A methionine in one of the target's helices offers its long, flexible side chain to an incoming partner, amid a stretch of nonpolar surface bordered by acidic and basic residues. The target is a cobalamin-binding protein from Clostridia, and the partner is a helical minibinder of 74 residues. Every structure and outcome described here comes from computation, with no measurement behind it.

Target sequence: MQLEYNLIDYVTALDVNNIKSEVEKMLGENIEPKEIQRQMLIGLYEIGKKYESGEYYIGDLIVSGMMMKDILSLEKMKDPLSFNNQTFKGKVMLGTVSDDIHDIGKDILKQMLAADGFEVIDLGVDVPADRFVEEIQKHKPDIVGLSCILTTSINNIFKTIKGIEEAGLRNHVKIIVGGAAMNKKYFKVDAADAFTNDAYEGLQICEQWMLEKR

Starting binder: ESLYSRLFRLFKGRSEKAATFLYFLIFILDSDIDISELSPEEIDELRRRLRELDPKTPEEAKEFIRKFFEEKRQ

In silico complex, binder last:
Amino acid sequence: MQLEYNLIDYVTALDVNNIKSEVEKMLGENIEPKEIQRQMLIGLYEIGKKYESGEYYIGDLIVSGMMMKDILSLEKMKDPLSFNNQTFKGKVMLGTVSDDIHDIGKDILKQMLAADGFEVIDLGVDVPADRFVEEIQKHKPDIVGLSCILTTSINNIFKTIKGIEEAGLRNHVKIIVGGAAMNKKYFKVDAADAFTNDAYEGLQICEQWMLEKR
Amino acid sequence: ESLYSRLFRLFKGRSEKAATFLYFLIFILDSDIDISELSPEEIDELRRRLRELDPKTPEEAKEFIRKFFEEKRQ
Repeated sequence: MQLEYNLIDYVTALDVNNIKSEVEKMLGENIEPKEIQRQMLIGLYEIGKKYESGEYYIGDLIVSGMMMKDILSLEKMKDPLSFNNQTFKGKVMLGTVSDDIHDIGKDILKQMLAADGFEVIDLGVDVPADRFVEEIQKHKPDIVGLSCILTTSINNIFKTIKGIEEAGLRNHVKIIVGGAAMNKKYFKVDAADAFTNDAYEGLQICEQWMLEKR
Repeated sequence: ESLYSRLFRLFKGRSEKAATFLYFLIFILDSDIDISELSPEEIDELRRRLRELDPKTPEEAKEFIRKFFEEKRQ
């Protein structure tokens, strides 16, 4: 059973009164500090998007940092037991099909997934199709995330999906595609199960898929 | 993995504005600034005044915040 908290929305809105009260509520209900930190990071990511769009200004960013610092300074947040829930929500395999070592979008999704209780296998960058297939067979992930940040490597996405299909693995995994080089007009959704360039949306899709499997 | 490492990965290489956000955020987290003594109303006032100031560097922001706290203690 999944408890609902509004912390992400409160952080995103910089709702000072409700951020602190919601964190104290979560702590009183024995929500792990790691989970609270995860939700705060998601909110900070959304604040960054609002700053990039011009909805938020430098002052809003400064207050977000101060609120983050205040929450992390709470006594119960400073001594998190390394409580490892050994039961993962699901297993996600991520890889970049281009040779760019700076795949920030994939790294953001990786951090959000790990904080959300997913087991994450990151194959890194410059991952060829046959390596994805080999690693899927070995690790049997629920979800495979393919990232492409160079337009010259877009065909590697299609090669990788085709390789998964030809190996008879397509029906065993959900495939999510993203990356700076990917544009919805260049890539048809029917080859993959979802497409997004928004790491938070990517997390929500993965959560929904695992809920559908229960 | 440290909070700074996670923040760095979240925003590194994304855009010039995202880099600015990361710079200010890390600077604030690394500072001795402590807003726990401010009321929600004081935090809203600080937010409004920082928006009007529109600081161009974290150092400018830090100096303004320090003066703001001194004002509230008087």

That methionine is M66. The binder's first helix lies against target L41, its second runs from target Y51 to M66 and M68, and its third reaches target Y57 and D60. Each step makes substitutions in the template, the best design so far, and is judged against it.

The first step is L3→F + D34→A. Binder L3 rests on target L41 and M68, while binder D34 sits near the like charge of target D70. The pair is predicted to stabilize the complex and enters the template. F3 keeps both of leucine's partners and adds target Q37, L44 and L72, while A34 only grazes D70. Fuller nonpolar packing and relief of repulsion are both plausible causes, and new polar contacts elsewhere include a salt bridge from binder K12 to target D198.

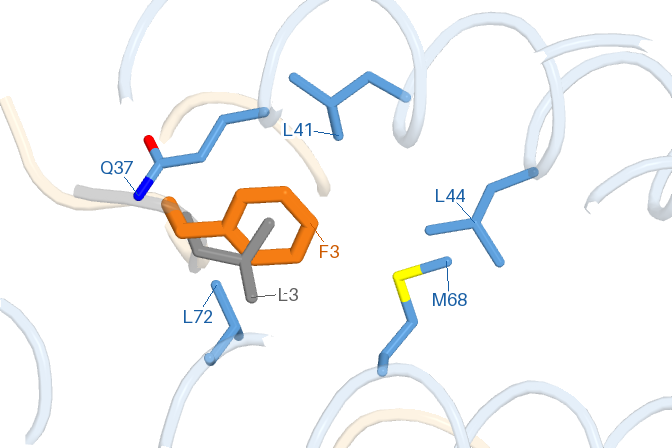
L3→F near target Q37, L41, L44, M68 and L72, with the old binder laid onto the new pose, the old side chain gray, the new one orange and target residues blue. These views use one predicted model apiece and draw its polar contacts as dashes; the text follows the consensus of the predictions, so the two can differ.

Next comes S5→K + K12→L. Binder S5 touches target Y200, and K12 holds the bridge to D198. The modelled interaction is essentially unchanged, so the template stays. K5 forms salt bridges with target D116 and E207 but approaches target K89, and L12 trades its bridge for packing on Y200. With hydrogen bonds from binder E1 and S2 also lost, gains and losses may cancel.

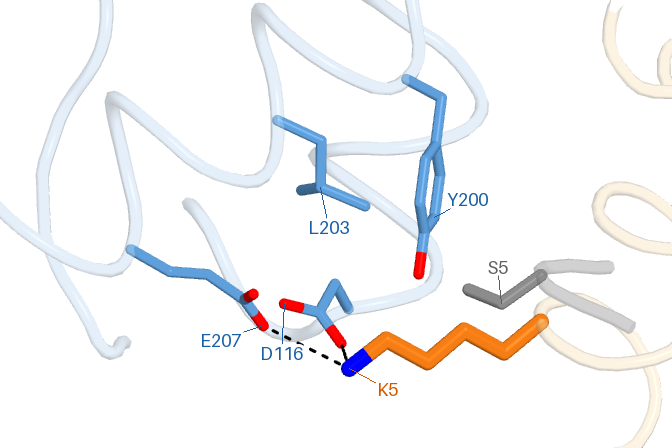
S5→K beside target D116, Y200, L203 and E207.

In R9→W + R51→F + P55→Y, the outgoing residues touch target Y200, Y57 and I58 respectively, and binder R51 also hydrogen-bonds to Y57. The modelled interaction gets weaker, and the set is dropped. W9 hardly reaches Y200, F51 lies against Y57 without the hydrogen bond, and Y55 meets only proline's old partner. The aromatic rings seem to bring bulk without finding new surface.

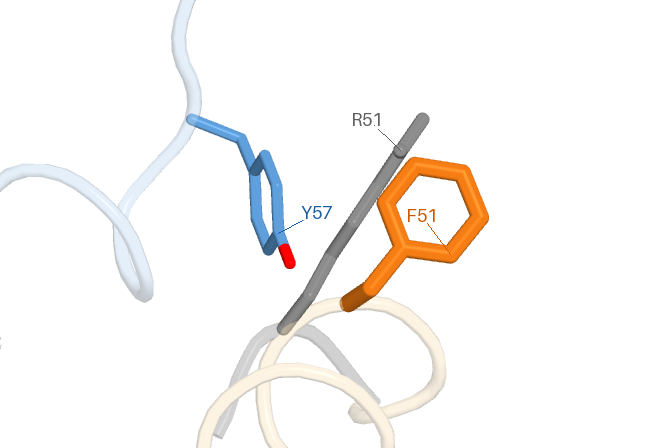
R51→F beside target Y57.

Y4→V + I35→T replaces a tyrosine lying on target A115 and an isoleucine that contacts target V63 and M66 while its backbone bonds to D70. These substitutions are predicted to stabilize the complex, and both are kept. V4 touches target Q111 and M112 as well as A115. T35 gives up V63 but adds a side-chain hydrogen bond to D70. Threonine probably suits this boundary because it offers both a methyl group and a hydroxyl, though V4 may share the credit.

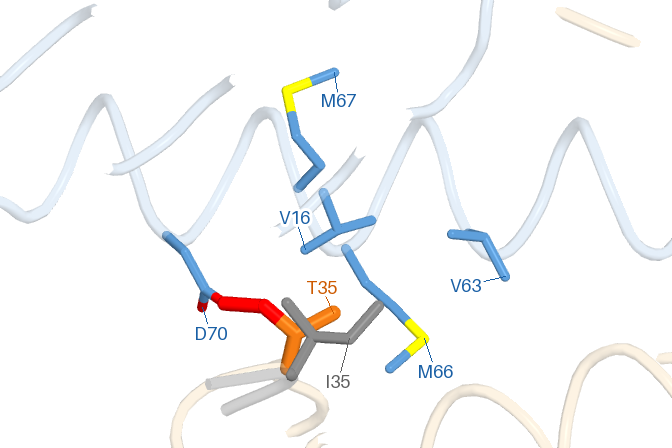
I35→T among target V16, V63, M66, M67 and D70.

The next step, R9→N + Y23→F, alters binder residues that lean on target Y200 and I104. Predicted stability falls, and neither substitution is retained. N9 and F23 both lack a steady partner, and several contacts along the binder's first helix disappear. Asparagine may be too short to replace arginine here, but its effect cannot be separated from that of F23.

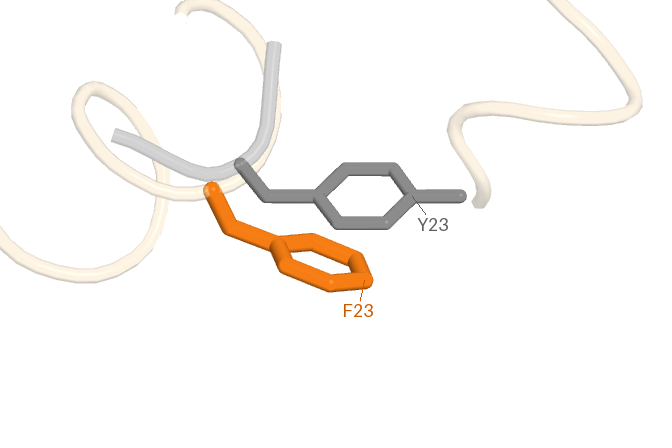
Y23→F, with the old binder laid onto the new pose and no target residue near enough to draw.

In L29→Q + S36→T + K62→Y, binder L29 lies on target M68, the backbone of S36 bonds to target D70, and K62 brushes target H102. The combination is predicted to destabilize the complex and is set aside. Q29 still touches M68, adds target K69 and bonds to the backbone of target G65, but T36 loses its hydrogen bond and Y62 finds no lasting contact. The lost bond, or the cost of placing an amide against nonpolar surface, may outweigh the gains.

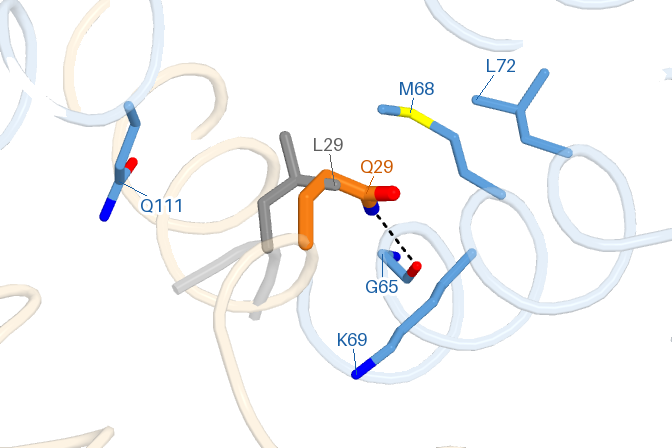
L29→Q among target G65, M68, K69, L72 and Q111.

S5→Y + A18→V + D32→Y changes the serine against target Y200 and two residues that skim target E52 and K69. The modelled interaction gets much weaker, and the template is retained. The variant has no reliably predicted position on the target, so contacts cannot explain the result. All three side chains grow, which makes crowding one possibility.

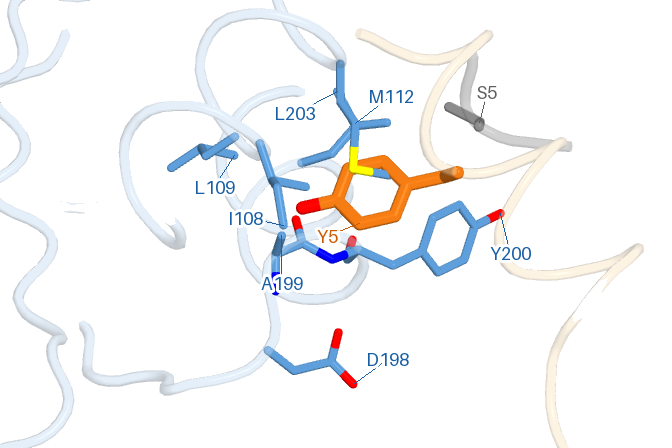
S5→Y, with the variant laid onto the earlier design's pose, near target I108, M112, D198, Y200 and L203.

With L7→Q + A34→E, the starting points are a leucine against target L41 and M68 and an alanine just within reach of M66 and D70. A large destabilization is predicted, and the pair is discarded. Q7 keeps only L41, E34 has no steady contact, and binder F3, V4 and R6 each lose a partner. A polar amide likely disrupts the first helix's nonpolar face. Glutamate also returns negative charge to the vicinity of D70, although no direct repulsion appears.

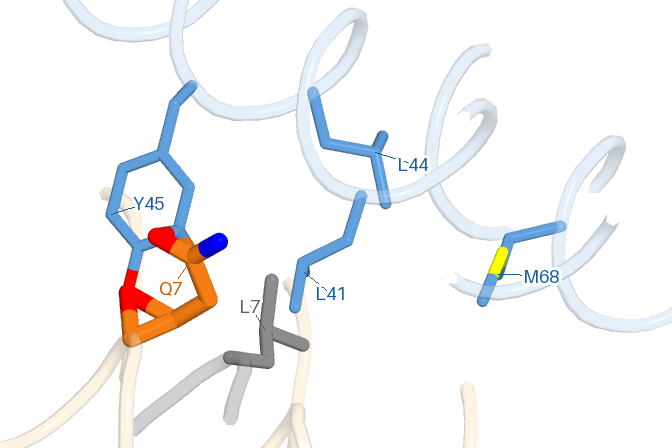
L7→Q beside target L41, L44, Y45 and M68.

S5→E + I26→S + L38→K follows. Binder S5 touches target Y200, I26 sits on target I108 and Q111, and L38 grazes M66. The modelled interaction weakens sharply, so none is kept. E5 lies near the like charge of target E207, S26 barely reaches Q111, and K38 has no stable partner. Repulsion and lost packing are both likely costs, and the first fits the earlier tolerance of lysine at position 5.

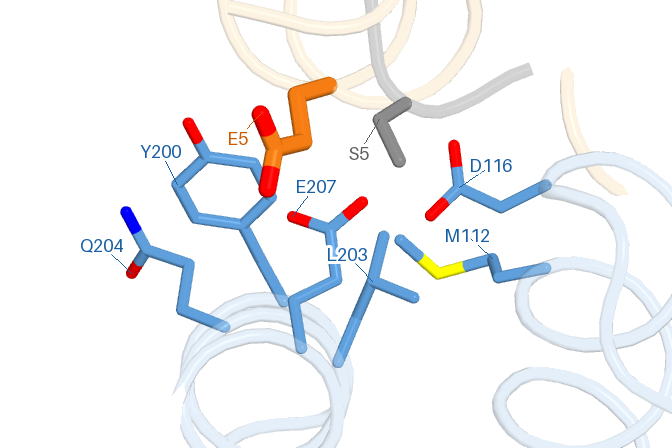
S5→E near target M112, D116, Y200 and E207.

In L10→V + D30→N, binder L10 contacts target L41 and Y45. Binder D30 forms a salt bridge with target K110 and a hydrogen bond with Q111, despite lying near target D107. This step is predicted to destabilize the complex and is not adopted. V10 keeps both partners, and N30 keeps the hydrogen bond but loses the bridge along with the repulsion. The bridge may have been worth more than the repulsion cost, or the shorter valine may fit less snugly.

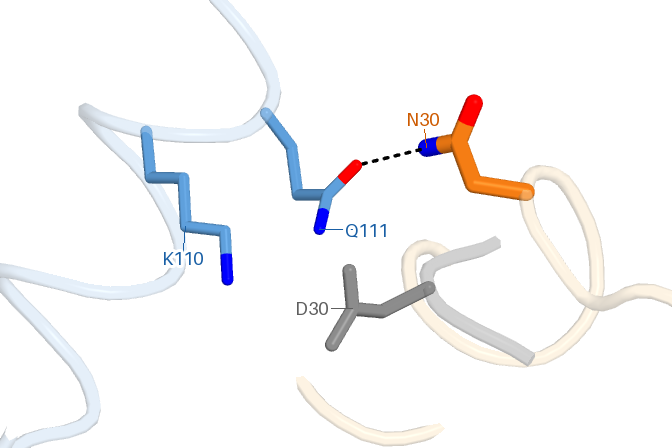
D30→N beside target K110 and Q111.

L10→D + F21→L + K62→E revisits the leucine on target L41 and Y45 and the lysine near H102. It also replaces binder F21, whose ring spans target L44, I47, G48, L61 and S64. The modelled interaction gets weaker, leaving the template as it is. D10 and E62 make no steady contacts, and L21 retains only L61. Charge probably suits position 10 poorly, and leucine seems to lack the reach needed at 21.

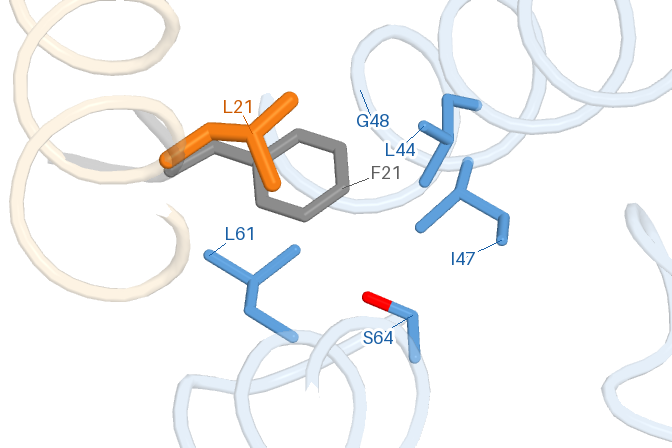
F21→L among target L44, I47, G48, L61 and S64.

I28→F + L29→M + I33→L works around target M66. Binder I28 touches target I62, G65, M66 and K69, L29 touches M68, and I33 touches M66; the backbones of I28 and I33 also bond to K69. The modelled interaction gets stronger, and all three join the template. F28 covers I62, G65 and M66, M29 spans G65 and M68, and L33 stays on M66, although both backbone bonds go. Glycine has no side chain, so a ring and a flexible methionine may fill the space above G65 better.

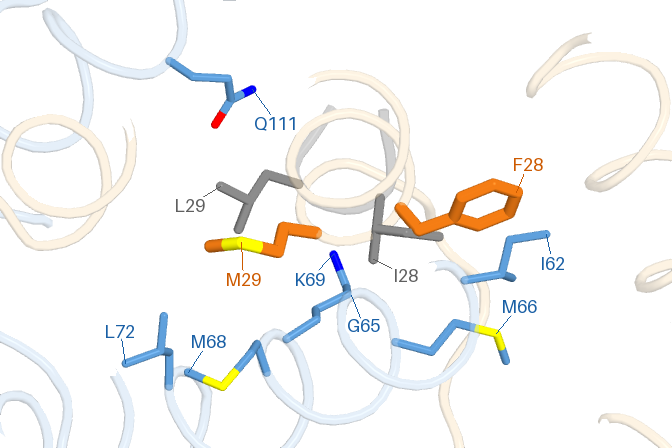
I28→F + L29→M near target I62, G65, M66, M68 and K69.

The step F8→I + Y23→E removes a ring that contacts target I108, M112 and Y200 and another that contacts I104. Predicted stability holds about level, and the template is unchanged. Neither new residue has a steady partner, so the contacts do not explain the tolerance. These rings appear dispensable, which suggests that losing the I104 contact was not the main trouble in the earlier F23 variant.

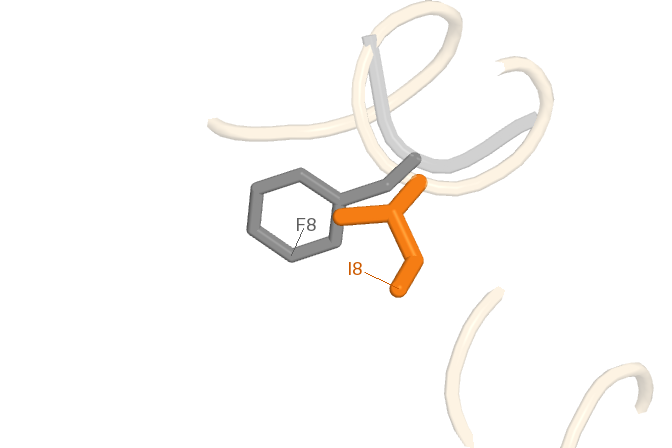
F8→I, with the old binder laid onto the new pose and no target residue within drawing range.

In R6→D + K17→F + F28→W, binder R6 lies on target L41, K17 on target Y51 and E52, and F28 on target I62, G65 and M66. The set is predicted to destabilize the complex and is left behind. D6 keeps L41, F17 exchanges Y51 for target G48, and W28 retains only G65. Binder F24 also loses I62. Tryptophan may be too large for the space that phenylalanine fills.

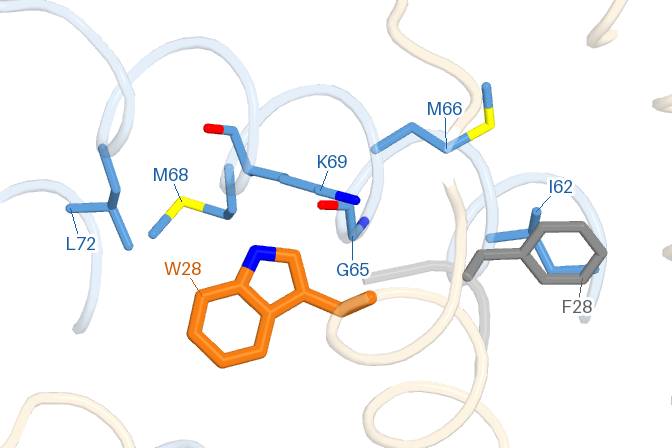
F28→W near target I62, G65, M66, M68 and K69.

E1→Y + F24→Y + T35→R alters a glutamate hydrogen-bonded to target Y200, a ring on target I58 and I62, and the threonine that touches M66 and bonds to D70. The modelled interaction becomes far weaker, and the substitutions are rejected. Y1 makes only glancing contacts, while Y24 keeps its partners and adds target L61. R35 loses M66 and barely meets D70, despite their opposite charges. A short side chain that holds the loop close may matter more here than charge.

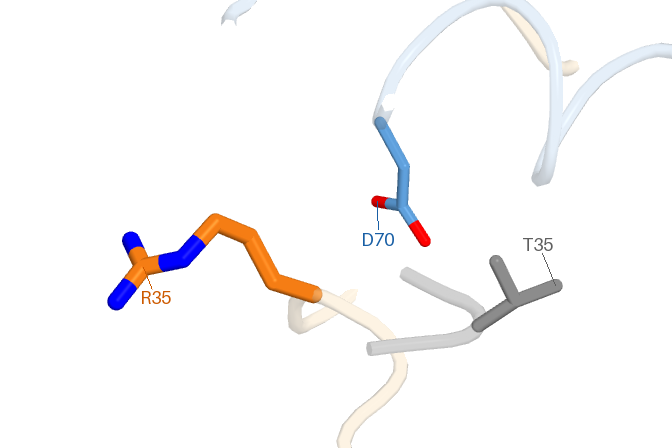
T35→R beside target D70, with the old binder laid onto the new pose.

In F8→I + F21→M + I26→L, binder F8 contacts target I108, M112 and Y200, F21 contacts target I47, G48 and L61, and I26 contacts I108 and Q111. Together they are predicted to stabilize the complex, and they are carried forward. I8 now touches M112 and Y200, M21 gives up I47 but reaches target Y51 and E52, and L26 shifts to Q111 and M112. Methionine's length may supply the reach that leucine lacked at 21. Since I8 was earlier part of a neutral pair, M21 and L26 are the likelier contributors, though neither is isolated.

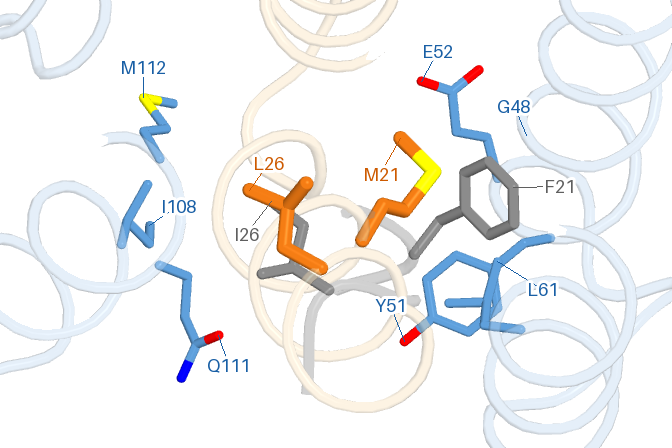
F21→M + I26→L near target G48, Y51, E52, L61, I108, Q111 and M112.

This design is the best overall, with a confidently modelled interface and a predicted interaction far stronger than that of the start.

Final binder: ESFVSRLIRLFKGRSEKAATMLYFLLFFMDSDLATSELSPEEIDELRRRLRELDPKTPEEAKEFIRKFFEEKRQ

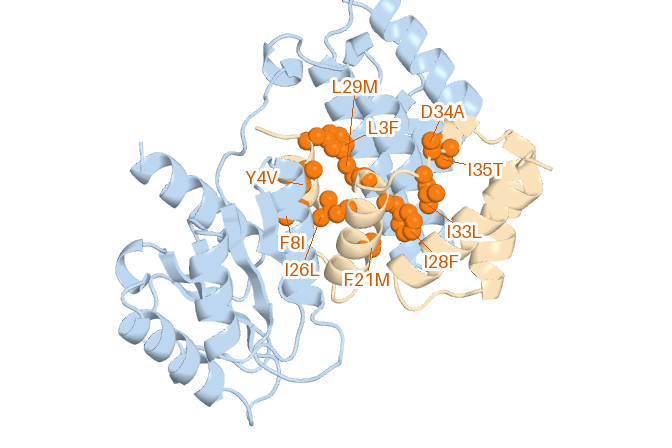
The whole final complex, with the target pale blue, the binder pale orange and side chains that differ from the start as orange spheres.

The predictions favor a broad nonpolar face with well-sized side chains, although each preference is inferred from grouped substitutions. Binder F3, L7, L10 and F11 cover the target patch around L41, L44 and Y45. A long nonpolar residue at binder position 21 reaches target G48 and L61, and leucine at 26 meets Q111 and M112. Binder F24, F28, M29 and L33 cover target I62, G65, M66 and M68.

At the edges, the models favor a small neutral residue at binder position 34 and threonine at 35, bonded to target D70. Binder R14 and R47 keep salt bridges to target E52 and D60, and R51 keeps its hydrogen bond to Y57, though the arginines at 14 and 47 were never varied. The predictions argue against polar residues at binder positions 7, 10, 26 and 29, acids at 5 and 34, and oversized side chains such as tryptophan at 28 or arginine at 35.